# Tuning a nanobody against SH3 domain-binding glutamic acid-rich-like protein 3

This site poses a mixed chemical problem. Its helices present lysine, arginine and aspartate, while the neighboring loops combine serine and threonine with nonpolar proline, valine and leucine. A binder has to cover the greasy parts while finding partners for any polar groups it takes out of water.

The target is SH3 domain-binding glutamic acid-rich-like protein 3 from Syngnathidae, possibly just one domain of it, and the binder is a nanobody. All structures and binding outcomes here come from computation, and none was measured.

Target sequence: MSKPACLVCFLTHTFCHRMLLEITCFGVQVAVMPVKVFYTSVSSSHEIKKGQQKLFMVLESKKIPFEKVDIAASDADKGLMRSIAGNPTALPPQICNGDTYCGDMSAFEEALECEDLEAFLKI

Starting nanobody: DVQLVESGGGLVQAGGSLRLSCAASGFTFSDNYMYWGRQAPGKGREWVSGISSDGKYPAYASSVKGRFTISRDNAKNTLYLQMNNLKPEDTALYYCVKEAGGSYSADSDNDDNYYWGQGTQVTVSS

In silico complex, binder last:
């Protein structure tokens, strides 16, 4: 019985290099998009809709990779957004980097005006 | 009819603890984001805490974070608030709260969009 040599080799090898704990034996790194935008696809608010569109347009134009999370699709994701924001009534959009809160739409616009977007997004 | 019945309030000295309960009926409790709100004497209502329908994602107002713990038991249709290290500033009428719309509504904080219970009084003496 032989185990896949790649799996056994990988387990012992990854201990030696902390920066490569996420790397698999394929040599292909899983794409990580630490910037996350919580948004709603279902909204009666013109201001929320406009803010979300501006936010996506800015990130796309600056080629900043991000993940979109639709809180209308999942109460768990609405709860996660509010938990990360530390605000039980937080409204979309909300921006985070991994589990670290970046800010709401107002904070994003302020960072954009101050040309400080990378610091705001913690990238 | 939506019913939210709070209990567990009382008089407690500063530094003490209380556990509030809310018995919910008239809707599918396990599909709803739930809240605790409060109203101190002579002040407006404020949000204290919220929790996702599955109980996994609590959120807290900064004034209570680290002292209060929200939880839920979906099998019993019951919402809880464990309050520790109570302060005189926590004196208020405490309400169990539900959104009037579905659990996915995130558009508005308008009072017309919420059902509030009758409340349970918490009084913290110094």
């Amino acid at each position: 019985m032989s185990k896949p040599a790649c799996l056994v080799c990988f387990l012992t090898h990854t201990f030696c290099h902390r920066m490569l704990l996420e790397i698999t034996c394929f040599g292909v790194q899983v794409a990580v998009m630490p910037v996350k935008v919580f948004y709603t696809s279902v909204s009666s608010s013109h201001e929320i809709k406009k803010g979300q569109q501006k936010l996506f347009m800015v990130l796309e134009s600056k080629k900043i990779p991000f993940e979109k999370v639709d809180i209308a699709a999942s109460d768990a994701d609405k709860g996660l957004m509010r938990s990360i924001a530390g605000n039980p009534t937080a409204l979309p959009p909300q921006i985070c980097n991994g589990d670290t809160y970046c800010g709401d739409m107002s904070a994003f616009e302020e960072a954009l005006e101050c040309e400080d977007l990378e610091a705001f997004l913690k990238i | 009819d939506v019913q939210l019945v709070e209990s567990g309030g009382g008089l407690v000295q500063a530094g003490g603890s209380l556990r509030l309960s809310c018995a919910a009926s008239g809707f599918t409790f396990s599909d709803n984001y739930m809240y605790w709100g409060r109203q101190a004497p002579g002040k407006g209502r404020e949000w204290v805490s919220g929790i996702s329908s599955d109980g996994k994602y609590p959120a807290y107002a900064s004034s209570v974070k680290g002292r209060f713990t929200i939880s839920r038991d979906n099998a019993k249709n019951t919402l809880y608030l464990q309050m520790n290290n109570l302060k005189p500033e926590d004196t208020a009428l405490y309400y169990c709260v539900k959104e009037a719309g579905g659990s996915y509504s995130a558009d508005s904080d308008n009072d017309d969009n919420y059902y509030w219970g009758q409340g349970t009084q918490v009084t913290v003496s110094s």

Numbering runs sequentially along each chain, with no antibody scheme applied. Each variant is compared with the current lead, which at first is the starting nanobody.

## 1. A106V

This CDR3 swap is predicted to leave binding about the same. A106 only grazes the target's I71, K78, R82, L91 and P92, and valine merely brushes L91. The extra methyl groups find no substantial contact, so alanine stays.

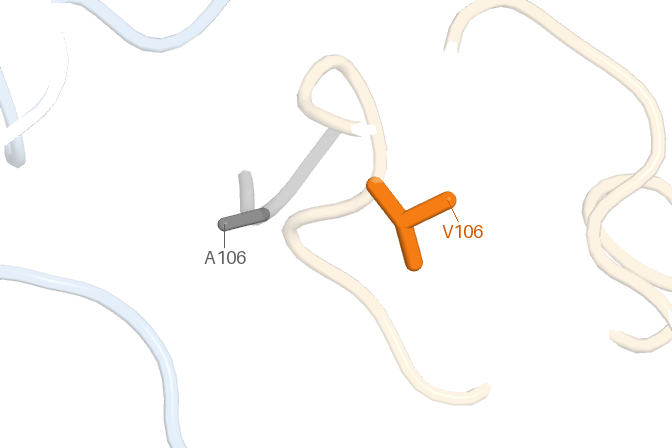
A106V, with the old binder laid onto the new pose, the old side chain gray and the new one orange; target residues, blue in close-ups, are too distant to be drawn here. Each close-up shows one of several predicted models, with close polar atoms joined by dashes; the text follows the consensus of the predictions, so the two can differ.

## 2. S103R

Arginine at this CDR3 position is expected to make little difference. The backbone of S103 hydrogen-bonds to target K78, whereas R103 just skims target S44. Elsewhere, binder D107 gains a hydrogen bond to the backbone of target S45, which may offset the loss. The swap is not kept.

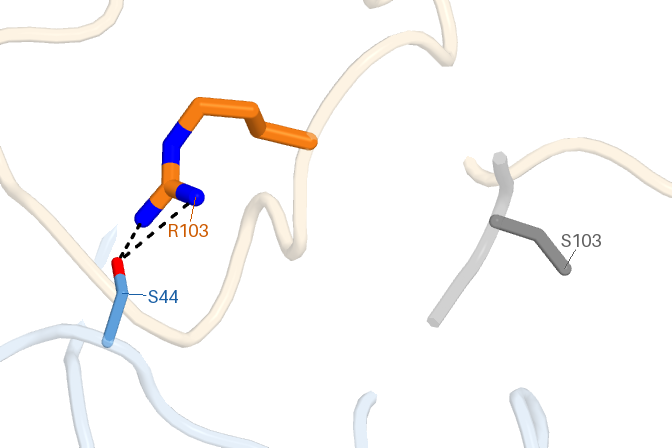
S103R beside target S44, with the old binder laid onto the new pose.

## 3. G50T

Predicted binding falls sharply with G50T in CDR2. Glycine sits in light contact with target P88, and the threonine variant cannot be placed reliably on the target. A plausible reading is that a branched side chain does not fit here, or that the backbone needs glycine's freedom. G50 stays.

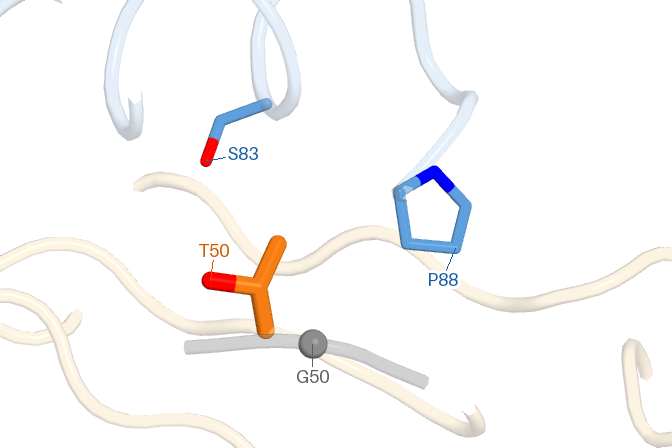
G50T with target S83 and P88.

## 4. S108P

S108P, in CDR3, is predicted to boost binding. Serine hardly reaches target L91, but proline rests against both T89 and L91. Its nonpolar ring suits the threonine methyl group and the leucine side chain, and its restricted backbone may also steady the loop. This variant becomes the current lead.

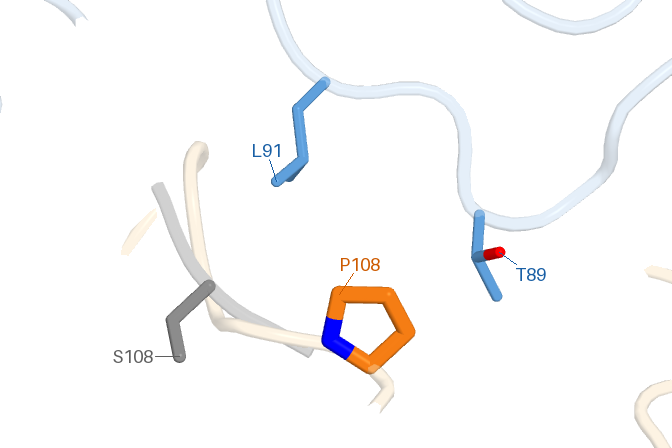
S108P with target T89 and L91, the old binder laid onto the new pose.

## 5. Y104F

Removing the hydroxyl from Y104 in CDR3 has no clear effect on modelled binding. In the current lead, tyrosine lies against the target's I71, A72 and K78, while phenylalanine keeps only A72. Neither the hydroxyl nor the wider contact appears essential in this setting. The lead retains tyrosine.

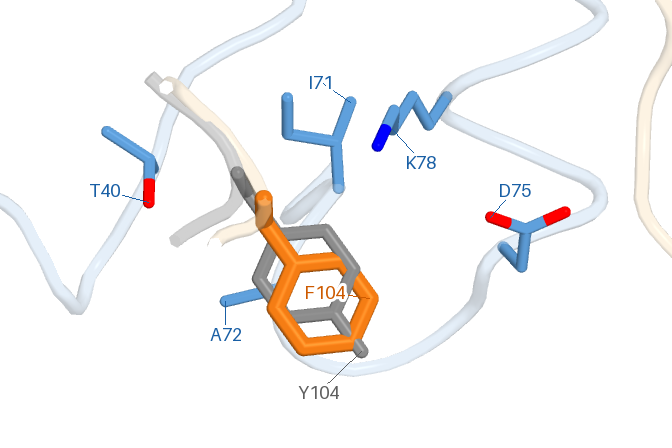
Y104F among target T40, I71, A72, D75 and K78.

## 6. Y33D

This CDR1 swap is expected to hurt badly. Y33 covers the target's K78, G79 and R82 and hydrogen-bonds to the backbone of P88. With aspartate, no dependable bound arrangement emerges. An acid near lysine and arginine looks attractive on paper, but this short side chain probably cannot replace the ring's broad surface or its reach. The swap is dropped.

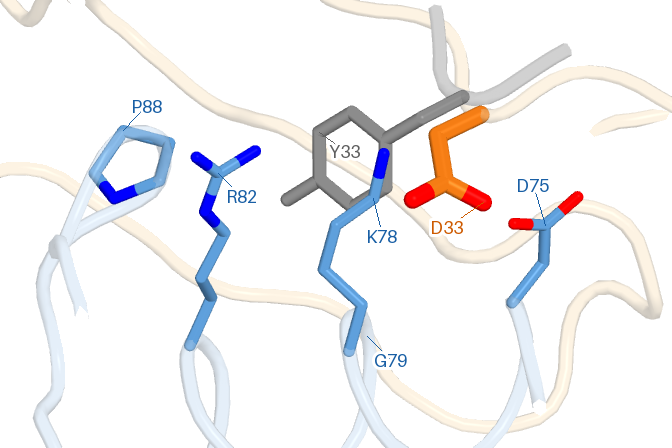
Y33D with target D75, K78, G79, R82 and P88.

## 7. S53H

Histidine in place of S53 in CDR2 is predicted to diminish binding. Serine fits against target D75 and hydrogen-bonds to it through both backbone and side chain. Histidine keeps those interactions and adds contact with target A76, so the contacts alone do not explain the loss. The larger ring may impose a less comfortable geometry, and serine stays.

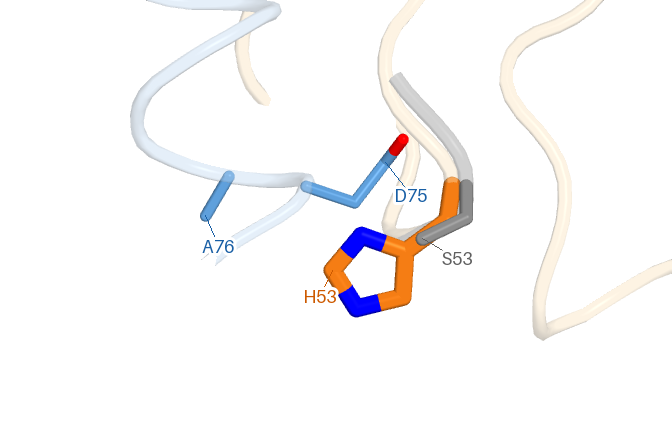
S53H next to target D75 and A76.

## 8. Y57H

Computed binding holds roughly steady with Y57H in CDR2. Both rings lie across the target's A76, G79 and L80. Because glycine has no side chain, this part of the helix offers a shallow surface that either flat ring can plausibly cover. The current lead is unchanged.

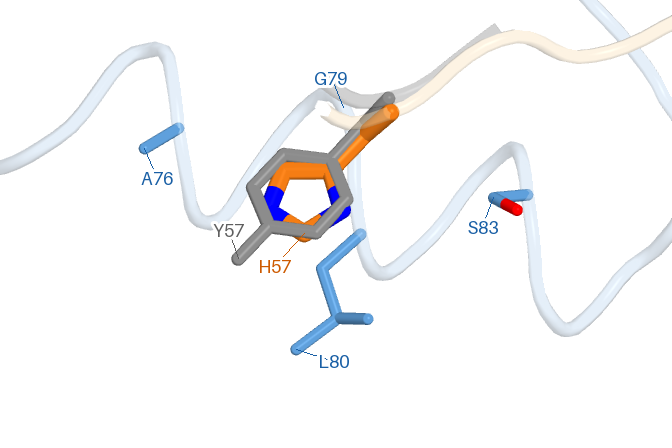
Y57H with target A76, G79, L80 and S83.

## 9. Y104D

Putting aspartate at CDR3 position 104 is expected to be about neutral. Tyrosine's contacts with target I71, A72 and K78 shrink to I71 alone. Together with Y104F, this suggests that the side chain contributes little in this lead, even though it touches the target. Y104 remains.

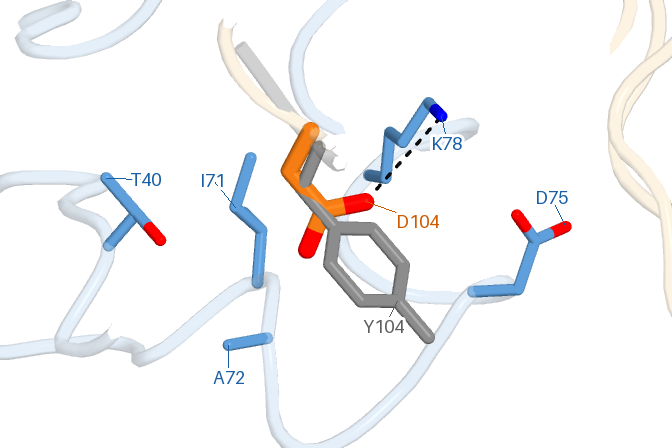
Y104D among target T40, I71, A72, D75 and K78.

## 10. S105V

S105V in CDR3 is predicted neither to help nor to hurt appreciably. In the current lead, serine hydrogen-bonds to target S43. Valine gives that up for nonpolar contact with target I71, L91 and P92. The gain and loss may roughly cancel, and the swap is not carried forward.

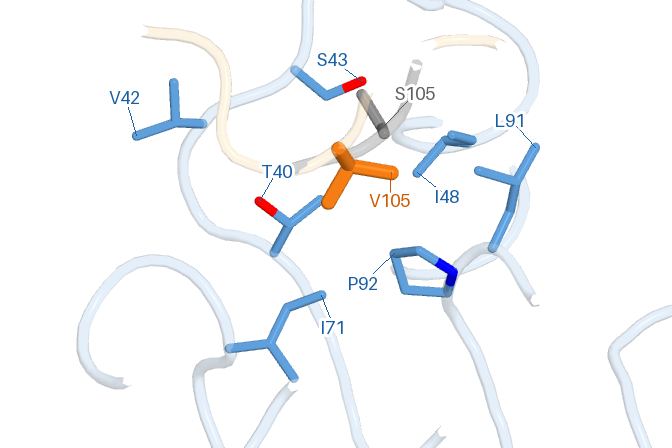
S105V with target T40, V42, S43, I48, I71, L91 and P92.

## 11. A59Y

A large drop in predicted binding follows A59Y in CDR2. Alanine tucks against the target's R82 and P88, while tyrosine keeps only P88.

The effects spread. Binder Y33 loses its contact with target K78 and its hydrogen bond to the P88 backbone, while binder Y35 now touches P88 and bonds to that backbone. Binder Y57 trades target A76 for S83. The bulky ring seems to push the interface into a poorer arrangement, so alanine stays.

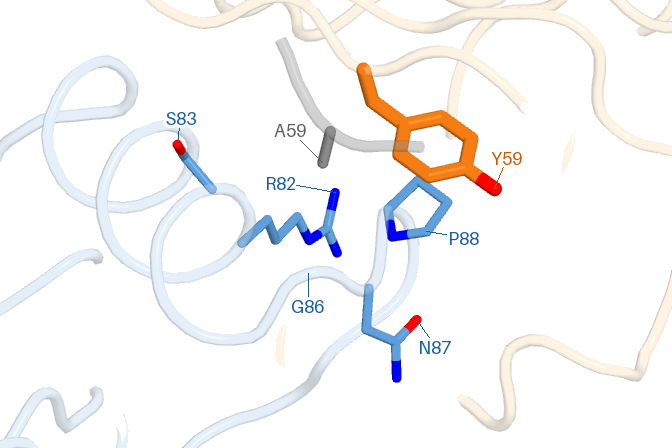
A59Y with target R82, S83, G86, N87 and P88.

## 12. Y57L

Leucine at CDR2 position 57 is expected to hurt severely. Tyrosine spans target A76, G79 and L80, but the leucine variant has no trustworthy placement. Since histidine is tolerated, the likely requirement is a flat aromatic ring, which a branched hydrophobic side chain cannot imitate. The lead keeps Y57.

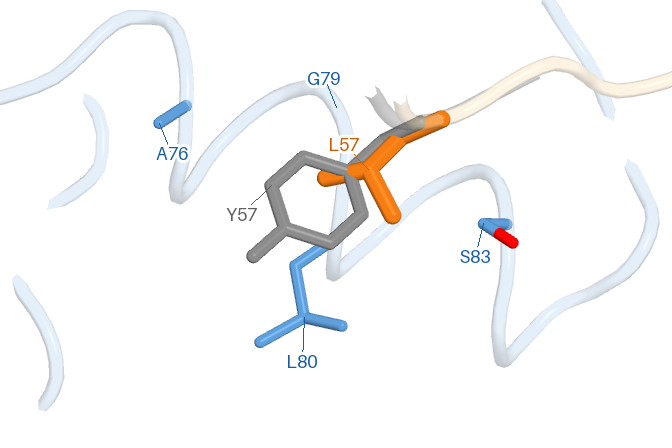
Y57L with target A76, G79, L80 and S83.

## 13. A106W

This CDR3 swap is predicted to diminish binding greatly. Alanine only brushes target L91 in the current lead, and tryptophan makes fuller contact with it, which does not account for the result. Valine was tolerated in the starting design, so there may be a size limit beyond which the loop is disturbed. Tryptophan is rejected.

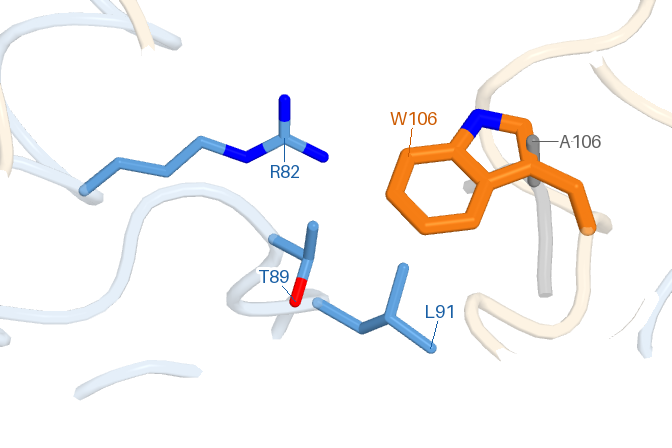
A106W near target R82, T89 and L91.

## 14. A59Q

Modelled binding is far weaker with A59Q in CDR2. Where alanine nestles against target R82 and P88, glutamine leaves the complex without a well-defined arrangement. A flexible polar side chain and an aromatic one both fare badly here, which points to limited room. A59 is retained.

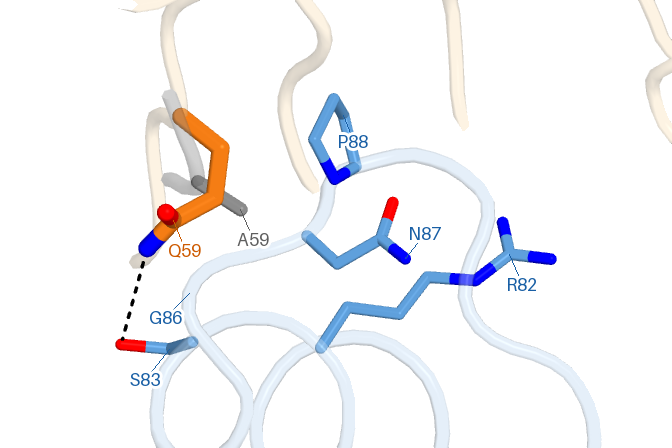
A59Q with target R82, S83, G86, N87 and P88.

## 15. Y33F

Y33F in CDR1 is expected to hurt. Phenylalanine still covers target K78, G79 and R82, but it lacks the hydroxyl that bonds to the P88 backbone. That bond is the likely cost, and the milder loss compared with aspartate suggests that the ring has value of its own. Tyrosine stays.

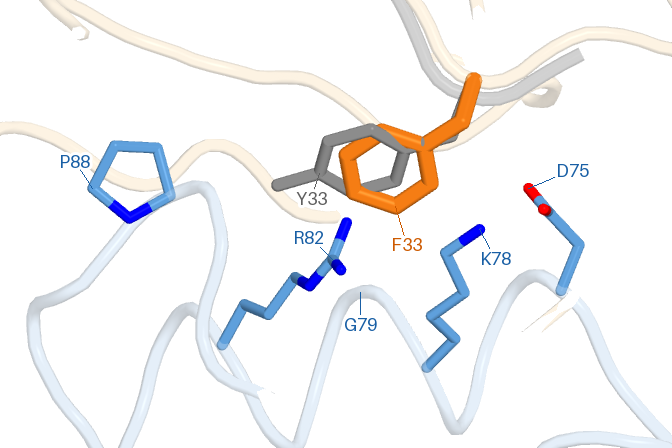
Y33F with target D75, K78, G79, R82 and P88.

## 16. S105P

Proline at CDR3 position 105 is expected to help. Serine's hydrogen bond to target S43 gives way to a ring seated against S43, I48, L91 and P92. Next door, binder Y104 gains contact with target V42 and backbone hydrogen bonding to target S44, including a link between the main chains.

Valine also reached nonpolar residues here without a predicted benefit, so hydrophobicity alone is an unlikely explanation. Proline may hold the loop in a shape that lines its backbone up with the target's. This variant becomes the current lead, carrying S105P along with S108P.

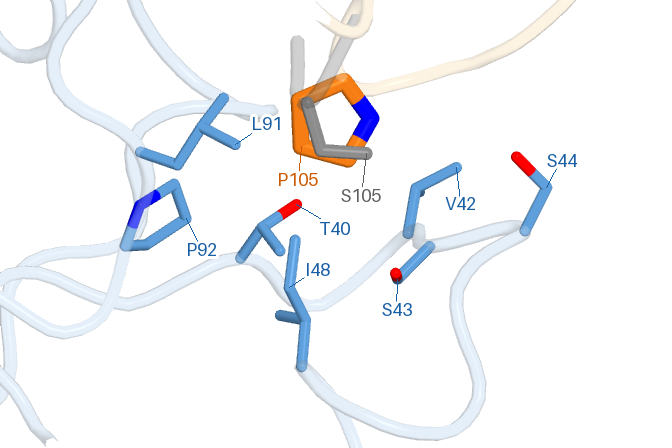
S105P with target T40, V42, S43, S44, I48, L91 and P92.

## 17. Y33F

Made in the lead that now contains P105, this CDR1 swap leaves predicted binding about level. Phenylalanine keeps target K78, G79 and R82 and adds D75. The hydrogen bond to the P88 backbone disappears, as does the salt bridge from binder E99 to target R82.

These contacts do not clearly explain why the earlier penalty is gone. Perhaps a better-seated CDR3 makes the hydroxyl less important, a reminder that a swap's effect can depend on its background. With no gain, Y33 stays.

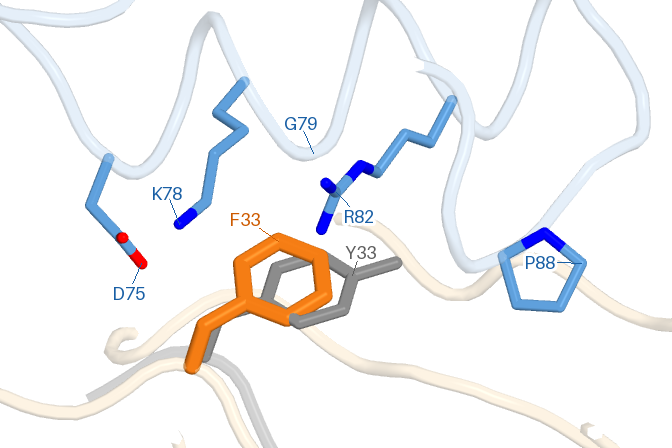
Y33F among target D75, K78, G79, R82 and P88.

## 18. Y57F

Little change in binding is expected from Y57F in CDR2. Phenylalanine covers target A76, G79 and L80 just as tyrosine does. With histidine also tolerated and leucine strongly disfavored, the ring appears to matter and the hydroxyl appears dispensable. The swap is not adopted.

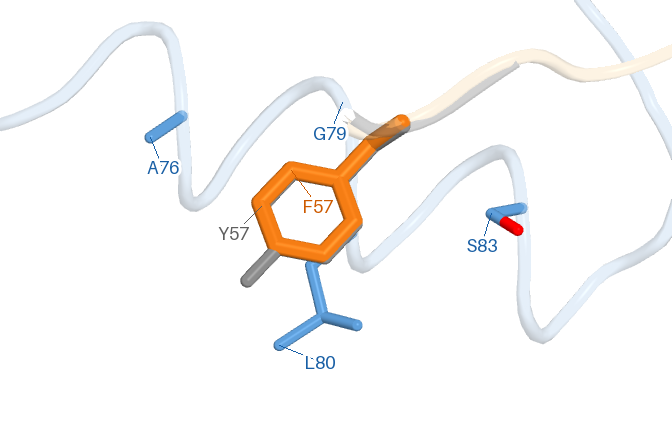
Y57F with target A76, G79, L80 and S83.

## The final design

The best design overall is variant 16, which combines S108P and S105P. It is predicted to bind far better than the starting nanobody, and its interface is modelled with confidence.

Final nanobody: DVQLVESGGGLVQAGGSLRLSCAASGFTFSDNYMYWGRQAPGKGREWVSGISSDGKYPAYASSVKGRFTISRDNAKNTLYLQMNNLKPEDTALYYCVKEAGGSYPADPDNDDNYYWGQGTQVTVSS

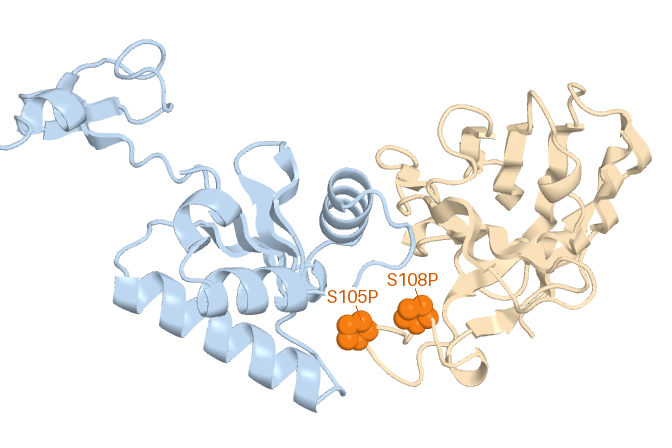
The whole final complex, with the target pale blue, the binder pale orange and the changed side chains, P105 and P108, as orange spheres.

## What this target wants from a binder

Along the target's helical surface from D75 to S83, the predictions favor flat aromatic rings with small residues beside them. Binder position 33 covers target K78, G79 and R82, and tyrosine is the safest choice because its hydroxyl helps in at least one background. Position 57 accepts tyrosine, phenylalanine or histidine over target A76, G79 and L80. The binder's G50 and A59 are best left small, and S53 is preferred to histidine as the partner for target D75.

The modelled interface also includes salt bridges from binder E99 to target K78 and R82, a hydrogen bond from binder Y35 to R82, and contacts from binder Y35 and W47 to target T89. These binder positions were never swapped, so their importance is untested.

Against the target's loops, the predictions favor compact, rigid, nonpolar residues in CDR3. Proline at 105 meets target S43, I48, L91 and P92, and proline at 108 meets T89 and L91. Binder position 104 contributes backbone hydrogen bonding to target S44, and its side chain was tolerant of change before P105 was introduced.

The predictions argue against adding bulk at binder positions 50, 53 and 59, placing tryptophan at 106, or giving up the rings at 33 and 57. They also warn against counting on extra contact alone, since a larger side chain can touch more of this target and still lower computed binding.